The most distinctive residue at this site was a helical proline, its ring exposed between a glutamate and an arginine, with a stretch of leucines and alanines nearby. It belonged to the target, a barstar family protein from an unclassified Streptomyces.

Target sequence: MTSTASTASTASTASTASAASAAPPAKEVRGSHCRTTLDLFAEWADVLDFPDYFGHNWDAFEECLFTVIESVESAQSAEYVGPVTVVVRDAALLLVDEEPRQLATFLAIVDTVGKEGRFTLKAGPEA

Starting binder, an 84-residue helical minibinder: SPTEEALEELKDVFENDSPQKALKVAVHVLQIFAIFVDDKEYLKKILELVEKLIEKSEKEENIDEELLEMAKEFKEIIEKKINQ

The two are predicted to dock like this:
Amino acid sequence: MTSTASTASTASTASTASAASAAPPAKEVRGSHCRTTLDLFAEWADVLDFPDYFGHNWDAFEECLFTVIESVESAQSAEYVGPVTVVVRDAALLLVDEEPRQLATFLAIVDTVGKEGRFTLKAGPEA
Amino acid sequence: SPTEEALEELKDVFENDSPQKALKVAVHVLQIFAIFVDDKEYLKKILELVEKLIEKSEKEENIDEELLEMAKEFKEIIEKKINQ
Repeated sequence: MTSTASTASTASTASTASAASAAPPAKEVRGSHCRTTLDLFAEWADVLDFPDYFGHNWDAFEECLFTVIESVESAQSAEYVGPVTVVVRDAALLLVDEEPRQLATFLAIVDTVGKEGRFTLKAGPEA
Repeated sequence: SPTEEALEELKDVFENDSPQKALKVAVHVLQIFAIFVDDKEYLKKILELVEKLIEKSEKEENIDEELLEMAKEFKEIIEKKINQ
């Protein structure tokens, strides 16, 4: 007994997938793993592959972010193709267990490294 | 959604807790909204609540002045975001 499945497939023009150079893949951090400053350092160091010498303090965090950005820019040759992008899942949990000054320090660093479109921080999908 | 949950938490703390605790929560939520939220309706909602909280906090003798200053600073950032 042959089962006949007959579907009028929707005629769709196959879109030509662009093979053009793309921005680096976005990296994703989990806000639920960034509730304290030390947890944020661990999550970001793991996701962004910070160097082994990363000292867990804000000055070192900023330096390591610049190192990551510069490494990506070197891999993009001379042409800008896009920022380093980090997507934060559950963004409302970022540093929620710290005094608000810690989040302000983090945001100031993000603003500094993001000048000239080198780095972008986005909220991830809502849970 | 996480943004709706953050607003509801702030409303609850504003209504049921001290101005000092509400201010701390508000400063955190303001910072998250300043960088992650572009929806002007949500931005207007947080501003309305924070304006009332700032007024109430200014009447408190023992309010954390640094938190109050931060709330005002991030309120201004969000106001500029809405008006662009």

All structures and binding outcomes here were computed, and none was checked by experiment. Each design was built on the best one so far, called the working design.

## Design 1: P2S

Binder Pro2, at the start of helix 1, rested against target Glu126. The P2S variant was predicted to underperform the working design by a wide margin. The serine made no steady contact and the binder shifted on the target, suggesting that the rigid ring had helped position this end.

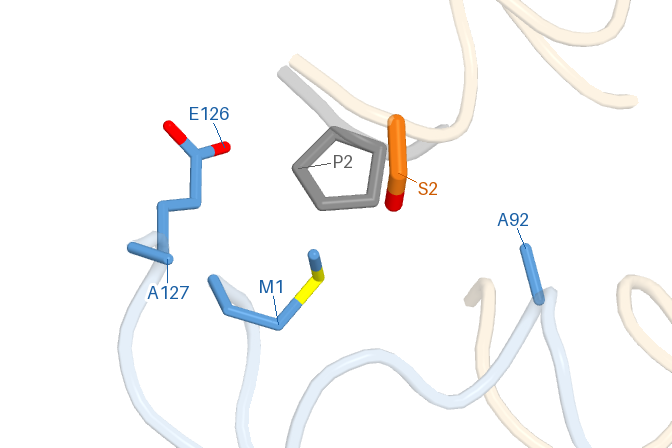
P2S near target Ala92, Glu126 and Ala127, with the old side chain gray, the new one orange and target residues blue. Dashes in these pictures mark polar contacts in a single prediction; the description keeps to bonds found in a majority of the models.

## Design 2: M70Y

Met70, on binder helix 4, lay against target Pro100 and Arg101. After M70Y, the binder was expected to bind more loosely. The tyrosine touched target Ala104 instead, and new hydrogen bonds from binder Ser1 and Thr3 to target Glu126 did not compensate. A stiff ring probably suited this spot less than flexible methionine.

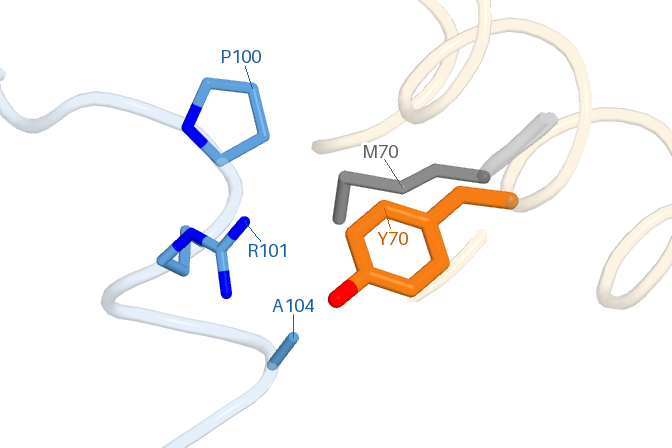
M70Y with target Pro100, Arg101 and Ala104.

## Design 3: L67I

Binder Leu67, also on helix 4, touched target Pro100. L67I yielded a binder predicted to grip about as firmly as the working design. Isoleucine kept the proline contact, so either hydrophobic shape apparently served. Leucine stayed.

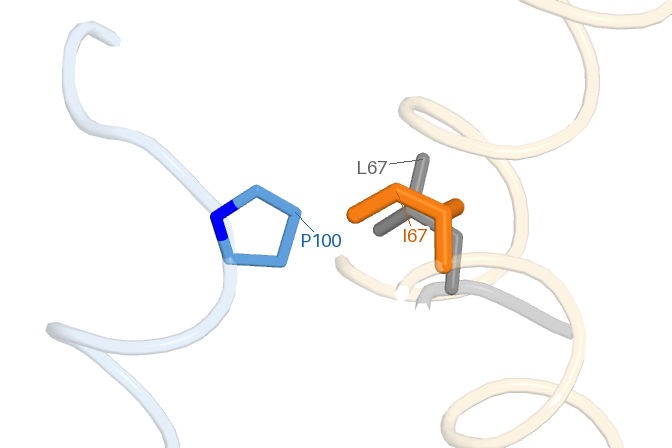
L67I beside target Pro100.

## Design 4: Q31L, F36D, E66Q

On binder helix 2, Gln31 hydrogen-bonded to the backbone of target Pro100 and Ala104 and touched Leu103 and Leu107, while Phe36 nestled among target Val88, Ala91, Leu94, Leu121, Lys122 and Ala123. Binder Glu66 formed a salt bridge with target Arg101.

Together, these mutations greatly loosened predicted binding. The binder could not be placed reliably. Removing hydrogen-bonding groups and putting a charge into a greasy pocket were both plausible causes, but were not separated.

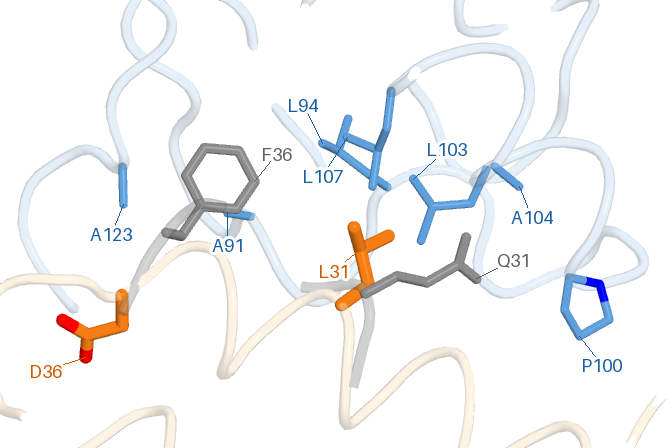
Q31L and F36D laid onto the earlier pose, with target Leu94, Pro100, Leu103, Ala104 and Ala123.

## Design 5: V27F

Val27, on binder helix 2, sat against target Pro100. For V27F, the computed verdict was unfavorable. Phenylalanine still reached the proline, but binder Gln31 lost its hydrogen bonds to the target backbone. The larger ring may have pushed that part of the helix out of position.

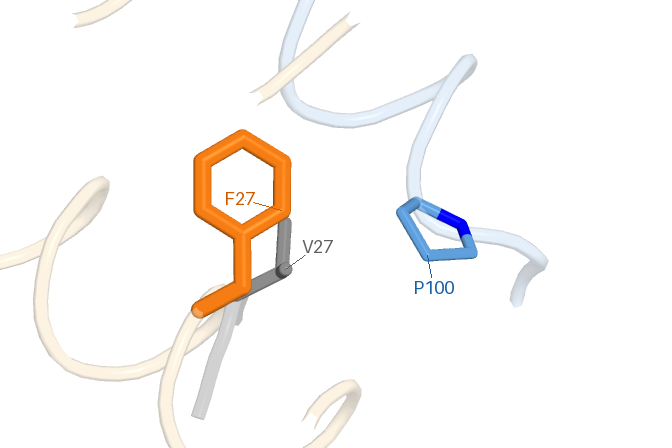
V27F against target Pro100.

## Design 6: V27T

Binder Val27, on target Pro100, was next replaced with threonine, which has a similar shape and a hydroxyl. The V27T variant was predicted to bind better and became the working design.

Thr27 kept the proline contact and Gln31 kept its hydrogen bonds, although it left target Leu107. Binder Ser1 and Thr3 gained hydrogen bonds to target Glu126, and Pro2 reached target Asp90. Staying compact probably helped, but the local contacts did not explain the advantage over valine.

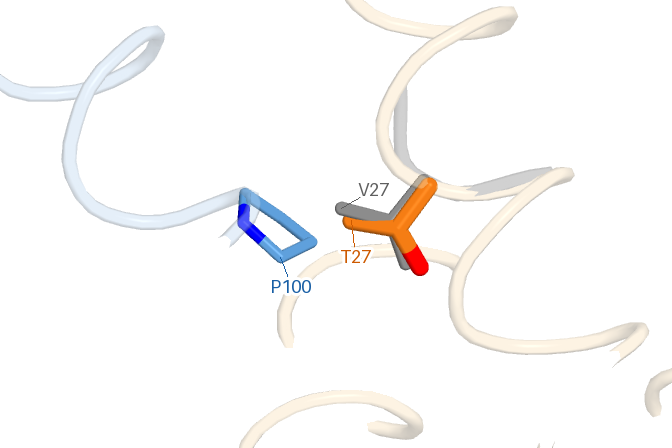
V27T against target Pro100.

## Design 7: M70F

Phenylalanine replaced binder Met70, which covered target Pro100 and Arg101. The M70F variant fell far short of the working design in predicted binding. Like tyrosine, it traded those neighbors for target Ala104, pointing to the ring rather than tyrosine's hydroxyl as the difficulty.

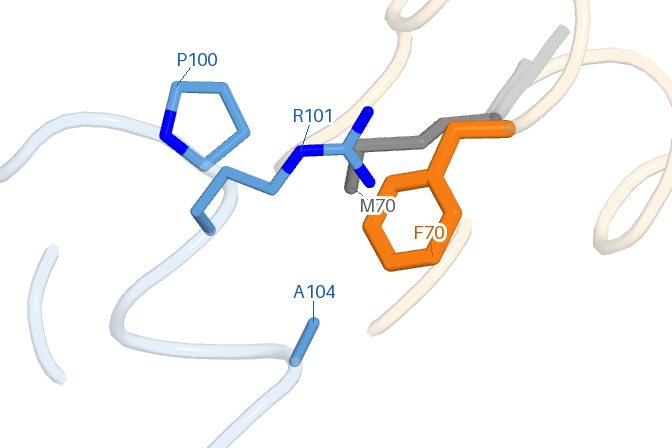
M70F with target Pro100, Arg101 and Ala104.

## Design 8: F36S

Binder Phe36 filled the pocket lined by target Ala91, Leu94 and the Leu121 to Ala123 strand. After F36S, the binder was expected to bind much more loosely. Serine only grazed target Ala123. This lone mutation suggested that the pocket needed a large hydrophobic occupant.

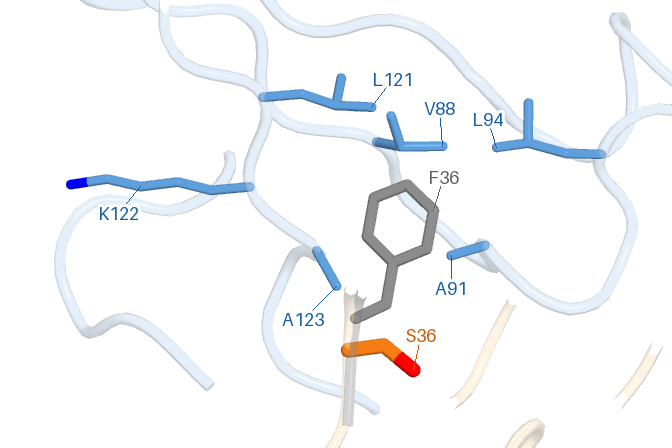
F36S among target Val88, Ala91, Leu94, Leu121, Lys122 and Ala123.

## Design 9: A6M, M70F, Q84S

Binder Ala6 brushed target Ala92, Met70 touched target Pro100 and Arg101, and the terminal Gln84 had no lasting contact. These mutations yielded a binder with a far weaker predicted grip.

Met6 settled against Ala92 and Phe70 kept methionine's partners, but the binder's first residues lost their hydrogen bonds to target Glu126 and their contact with Asp90. M70F had already fared badly alone, so the other mutations could not be judged.

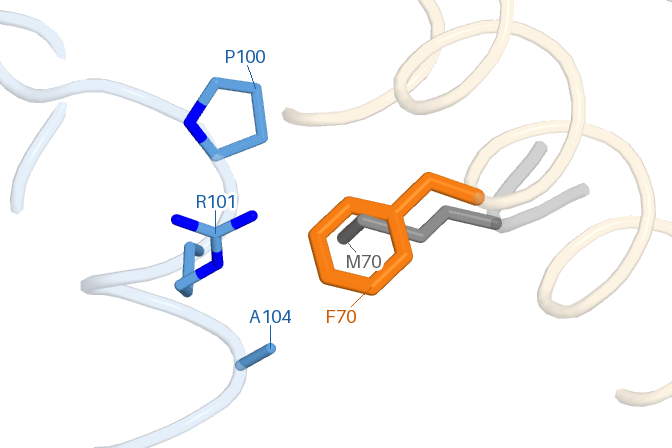
M70F with target Pro100, Arg101 and Ala104.

## Design 10: A6M, M70F, I77V

The same changes at binder Ala6, near target Ala92, and Met70, on target Pro100 and Arg101, came with I77V, at a helix 4 position with no steady target contact. The combination sharply loosened modelled binding.

Met6 reached Ala92 and Phe70 added target Ala104, but the pose moved and binder Ser1 and Pro2 lost target Glu126 and Asp90, respectively. Extra local contact apparently did not ensure a better overall fit.

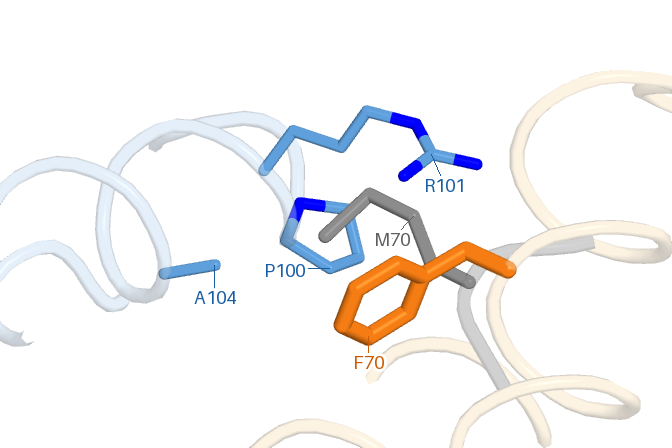
M70F with target Pro100, Arg101 and Ala104, the old binder laid onto the new pose.

## Design 11: P2M, I35F, S57A

Binder Pro2 touched target Asp90 and Glu126, Ile35 on helix 2 touched target Leu107, and Ser57 on helix 3 made no steady contact. The computed verdict was favorable, and all three mutations entered the working design.

Met2 lay on target Ala91 and Ala92, while Phe35 spanned target Leu107, Val110 and Leu121. Binder Thr3 lost its backbone hydrogen bond to target Glu126. Broader hydrophobic coverage was a plausible reason for the gain, though no mutation could be credited individually.

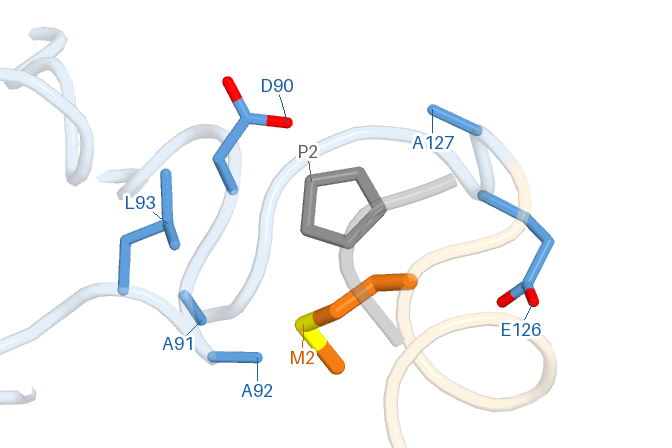
P2M with target Asp90, Ala91, Ala92 and Glu126.

## Design 12: Q31K, F35W, L67V

Binder Gln31 hydrogen-bonded to the target backbone at Pro100 and Ala104, Phe35 covered target Leu107, Val110 and Leu121, and Leu67 touched target Pro100. This variant was predicted to bind far worse. No trustworthy pose emerged. A charge beside the target's leucines or an oversized tryptophan could have been responsible, as could the shorter valine.

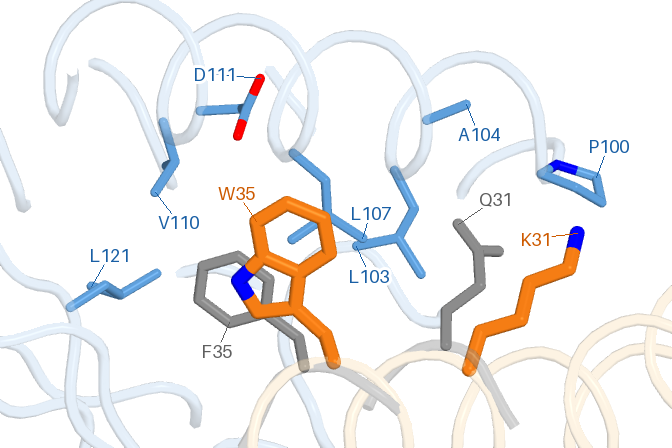
Q31K and F35W near target Pro100, Leu103, Ala104, Leu107, Val110 and Leu121.

## Design 13: M70F

M70F was tried alone on the updated working design, where binder Met70 still touched target Pro100 and Arg101. Its predicted binding underperformed the working design.

Phe70 kept both neighbors and added target Ala104, and binder Glu73 gained a salt bridge to Arg101. However, binder Asp64 came close to the like-charged target Glu99, and Met2 left target Ala91 and Ala92. The ring seemed to be accommodated at a cost elsewhere.

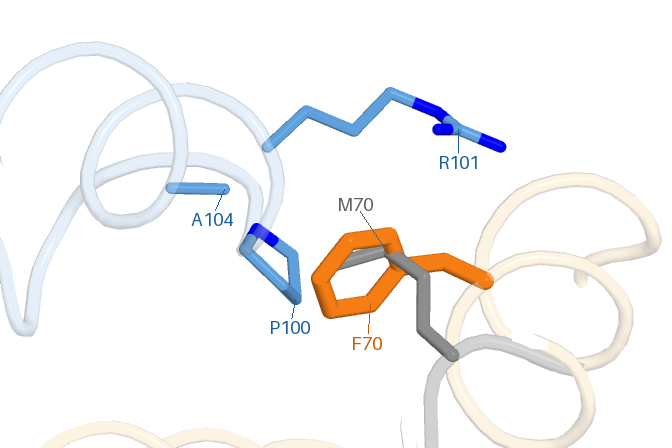
M70F with target Pro100, Arg101 and Ala104.

## Design 14: Q31E, F35H, L67V

These mutations changed binder Gln31, bonded to the target helix backbone, Phe35, on the patch around target Val110, and Leu67, on target Pro100. Afterward, the binder was expected to bind much more loosely.

Glu31 touched target Leu103 and Leu107 without the hydrogen bonds, as expected of a carboxylate that cannot donate to backbone carbonyls. His35 lost target Leu121, Val67 scarcely reached Pro100, and binder Thr27 left the proline. Any of these losses could have contributed.

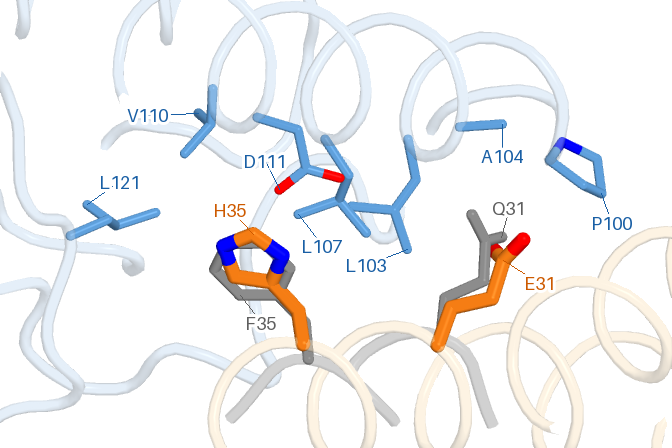
Q31E and F35H with target Pro100, Leu103, Ala104, Leu107, Val110 and Leu121.

## Design 15: E66I

Binder Glu66, on helix 4, paired with target Arg101. E66I yielded a binder predicted to grip about as firmly. Isoleucine made no steady contact, so the salt bridge apparently contributed little, as is common for exposed ion pairs competing with water. The working design kept glutamate.

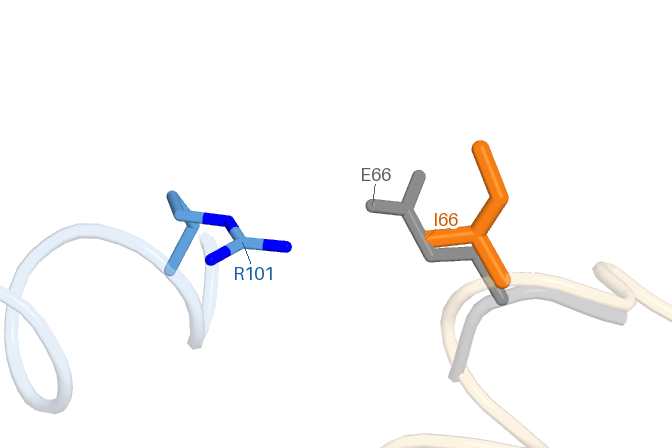
E66I near target Arg101.

## Design 16: T3A

Binder Thr3 only skimmed target Glu126 at this point. The T3A mutation roughly preserved predicted binding. Alanine made no lasting contact and binder Met2 lost target Ala91, suggesting some slack at this edge. The mutation was not carried forward.

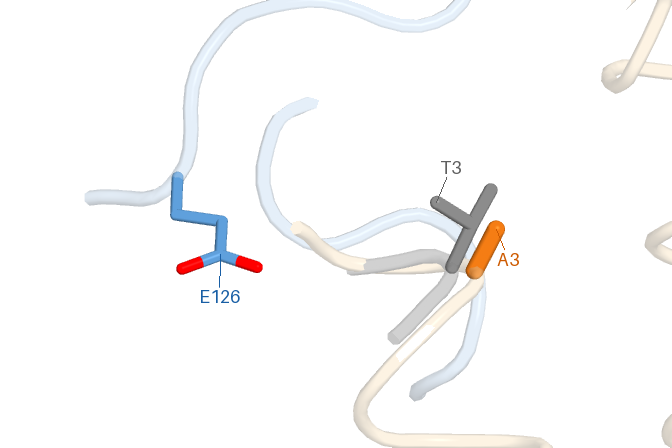
T3A near target Glu126.

## Design 17: K24Y, H28W, I32L

On binder helix 2, Lys24 formed a salt bridge with target Glu99 and touched Pro100. His28 hydrogen-bonded to the backbone of target Leu94 and contacted Val96 and Leu103, and Ile32 touched target Ala92 and Leu103. The computed verdict was strongly unfavorable.

Tyr24 kept only Pro100, Trp28 kept the packing without the hydrogen bond, and Leu32 retained isoleucine's partners. The missing polar interactions were likely suspects, though neither was tested alone.

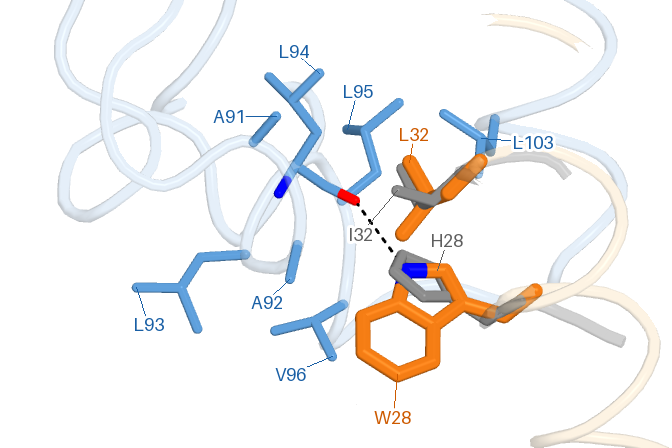
H28W and I32L with target Ala92, Leu94, Val96 and Leu103.

## Design 18: M2V, Q31I, F36I

Binder Met2 lay on target Ala91 and Ala92, Gln31 bonded to the backbone of target Pro100 and Ala104, and Phe36 occupied the pocket between target Leu94 and the strand. This variant was predicted to bind far worse.

Val2 touched target Glu126 instead. Ile31 met target Leu103 and Leu107 without hydrogen bonds, and Ile36 kept the strand but lost target Ala91 and Leu94. These branched side chains probably lacked the reach or, at position 31, the polarity required.

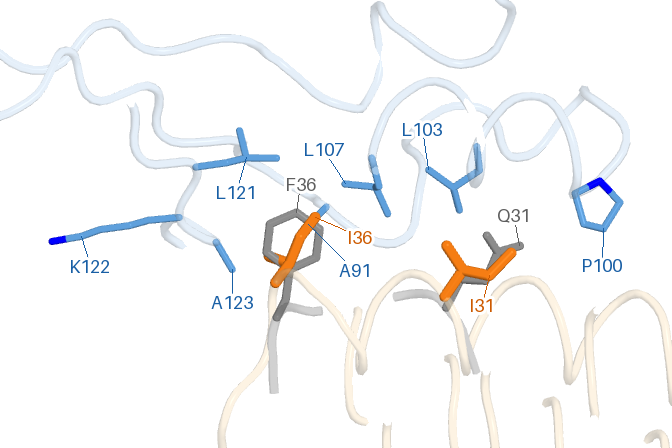
Q31I and F36I with target Ala91, Pro100, Leu103, Leu107, Leu121 and Ala123.

## What the predictions favored

Design 11 was the best overall, carrying P2M, V27T, I35F and S57A. It had a confidently modelled interface and better predicted binding than the start.

Final binder: SMTEEALEELKDVFENDSPQKALKVATHVLQIFAFFVDDKEYLKKILELVEKLIEKAEKEENIDEELLEMAKEFKEIIEKKINQ

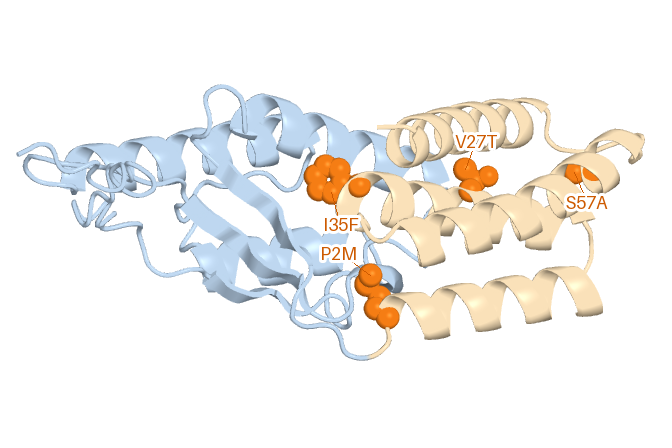
The final complex, with the target pale blue, the binder pale orange and side chains that differ from the start as orange spheres.

The predictions favored a binder whose helix 2 combined hydrophobic packing with hydrogen bonds to the target backbone. Phe36 filled the pocket by target Leu94 and Ala123, with Phe35 covering target Leu107, Val110 and Leu121, and Ile32 on target Ala92 and Leu103. Binder Gln31 and His28 supplied the hydrogen bonds, and Lys24 paired with target Glu99. Every replacement of these three fared badly, though always alongside other mutations.

Around target Pro100, the predictions favored compact threonine at binder position 27, leucine or isoleucine at 67 and flexible methionine at 70. Position 2 did well with proline or, in combination, methionine, while the Glu66 and Thr3 side chains appeared dispensable. The changes to avoid were aromatic rings at 27 or 70, serine at 2 or 36, and probably any substitution that gave up the backbone hydrogen bonds.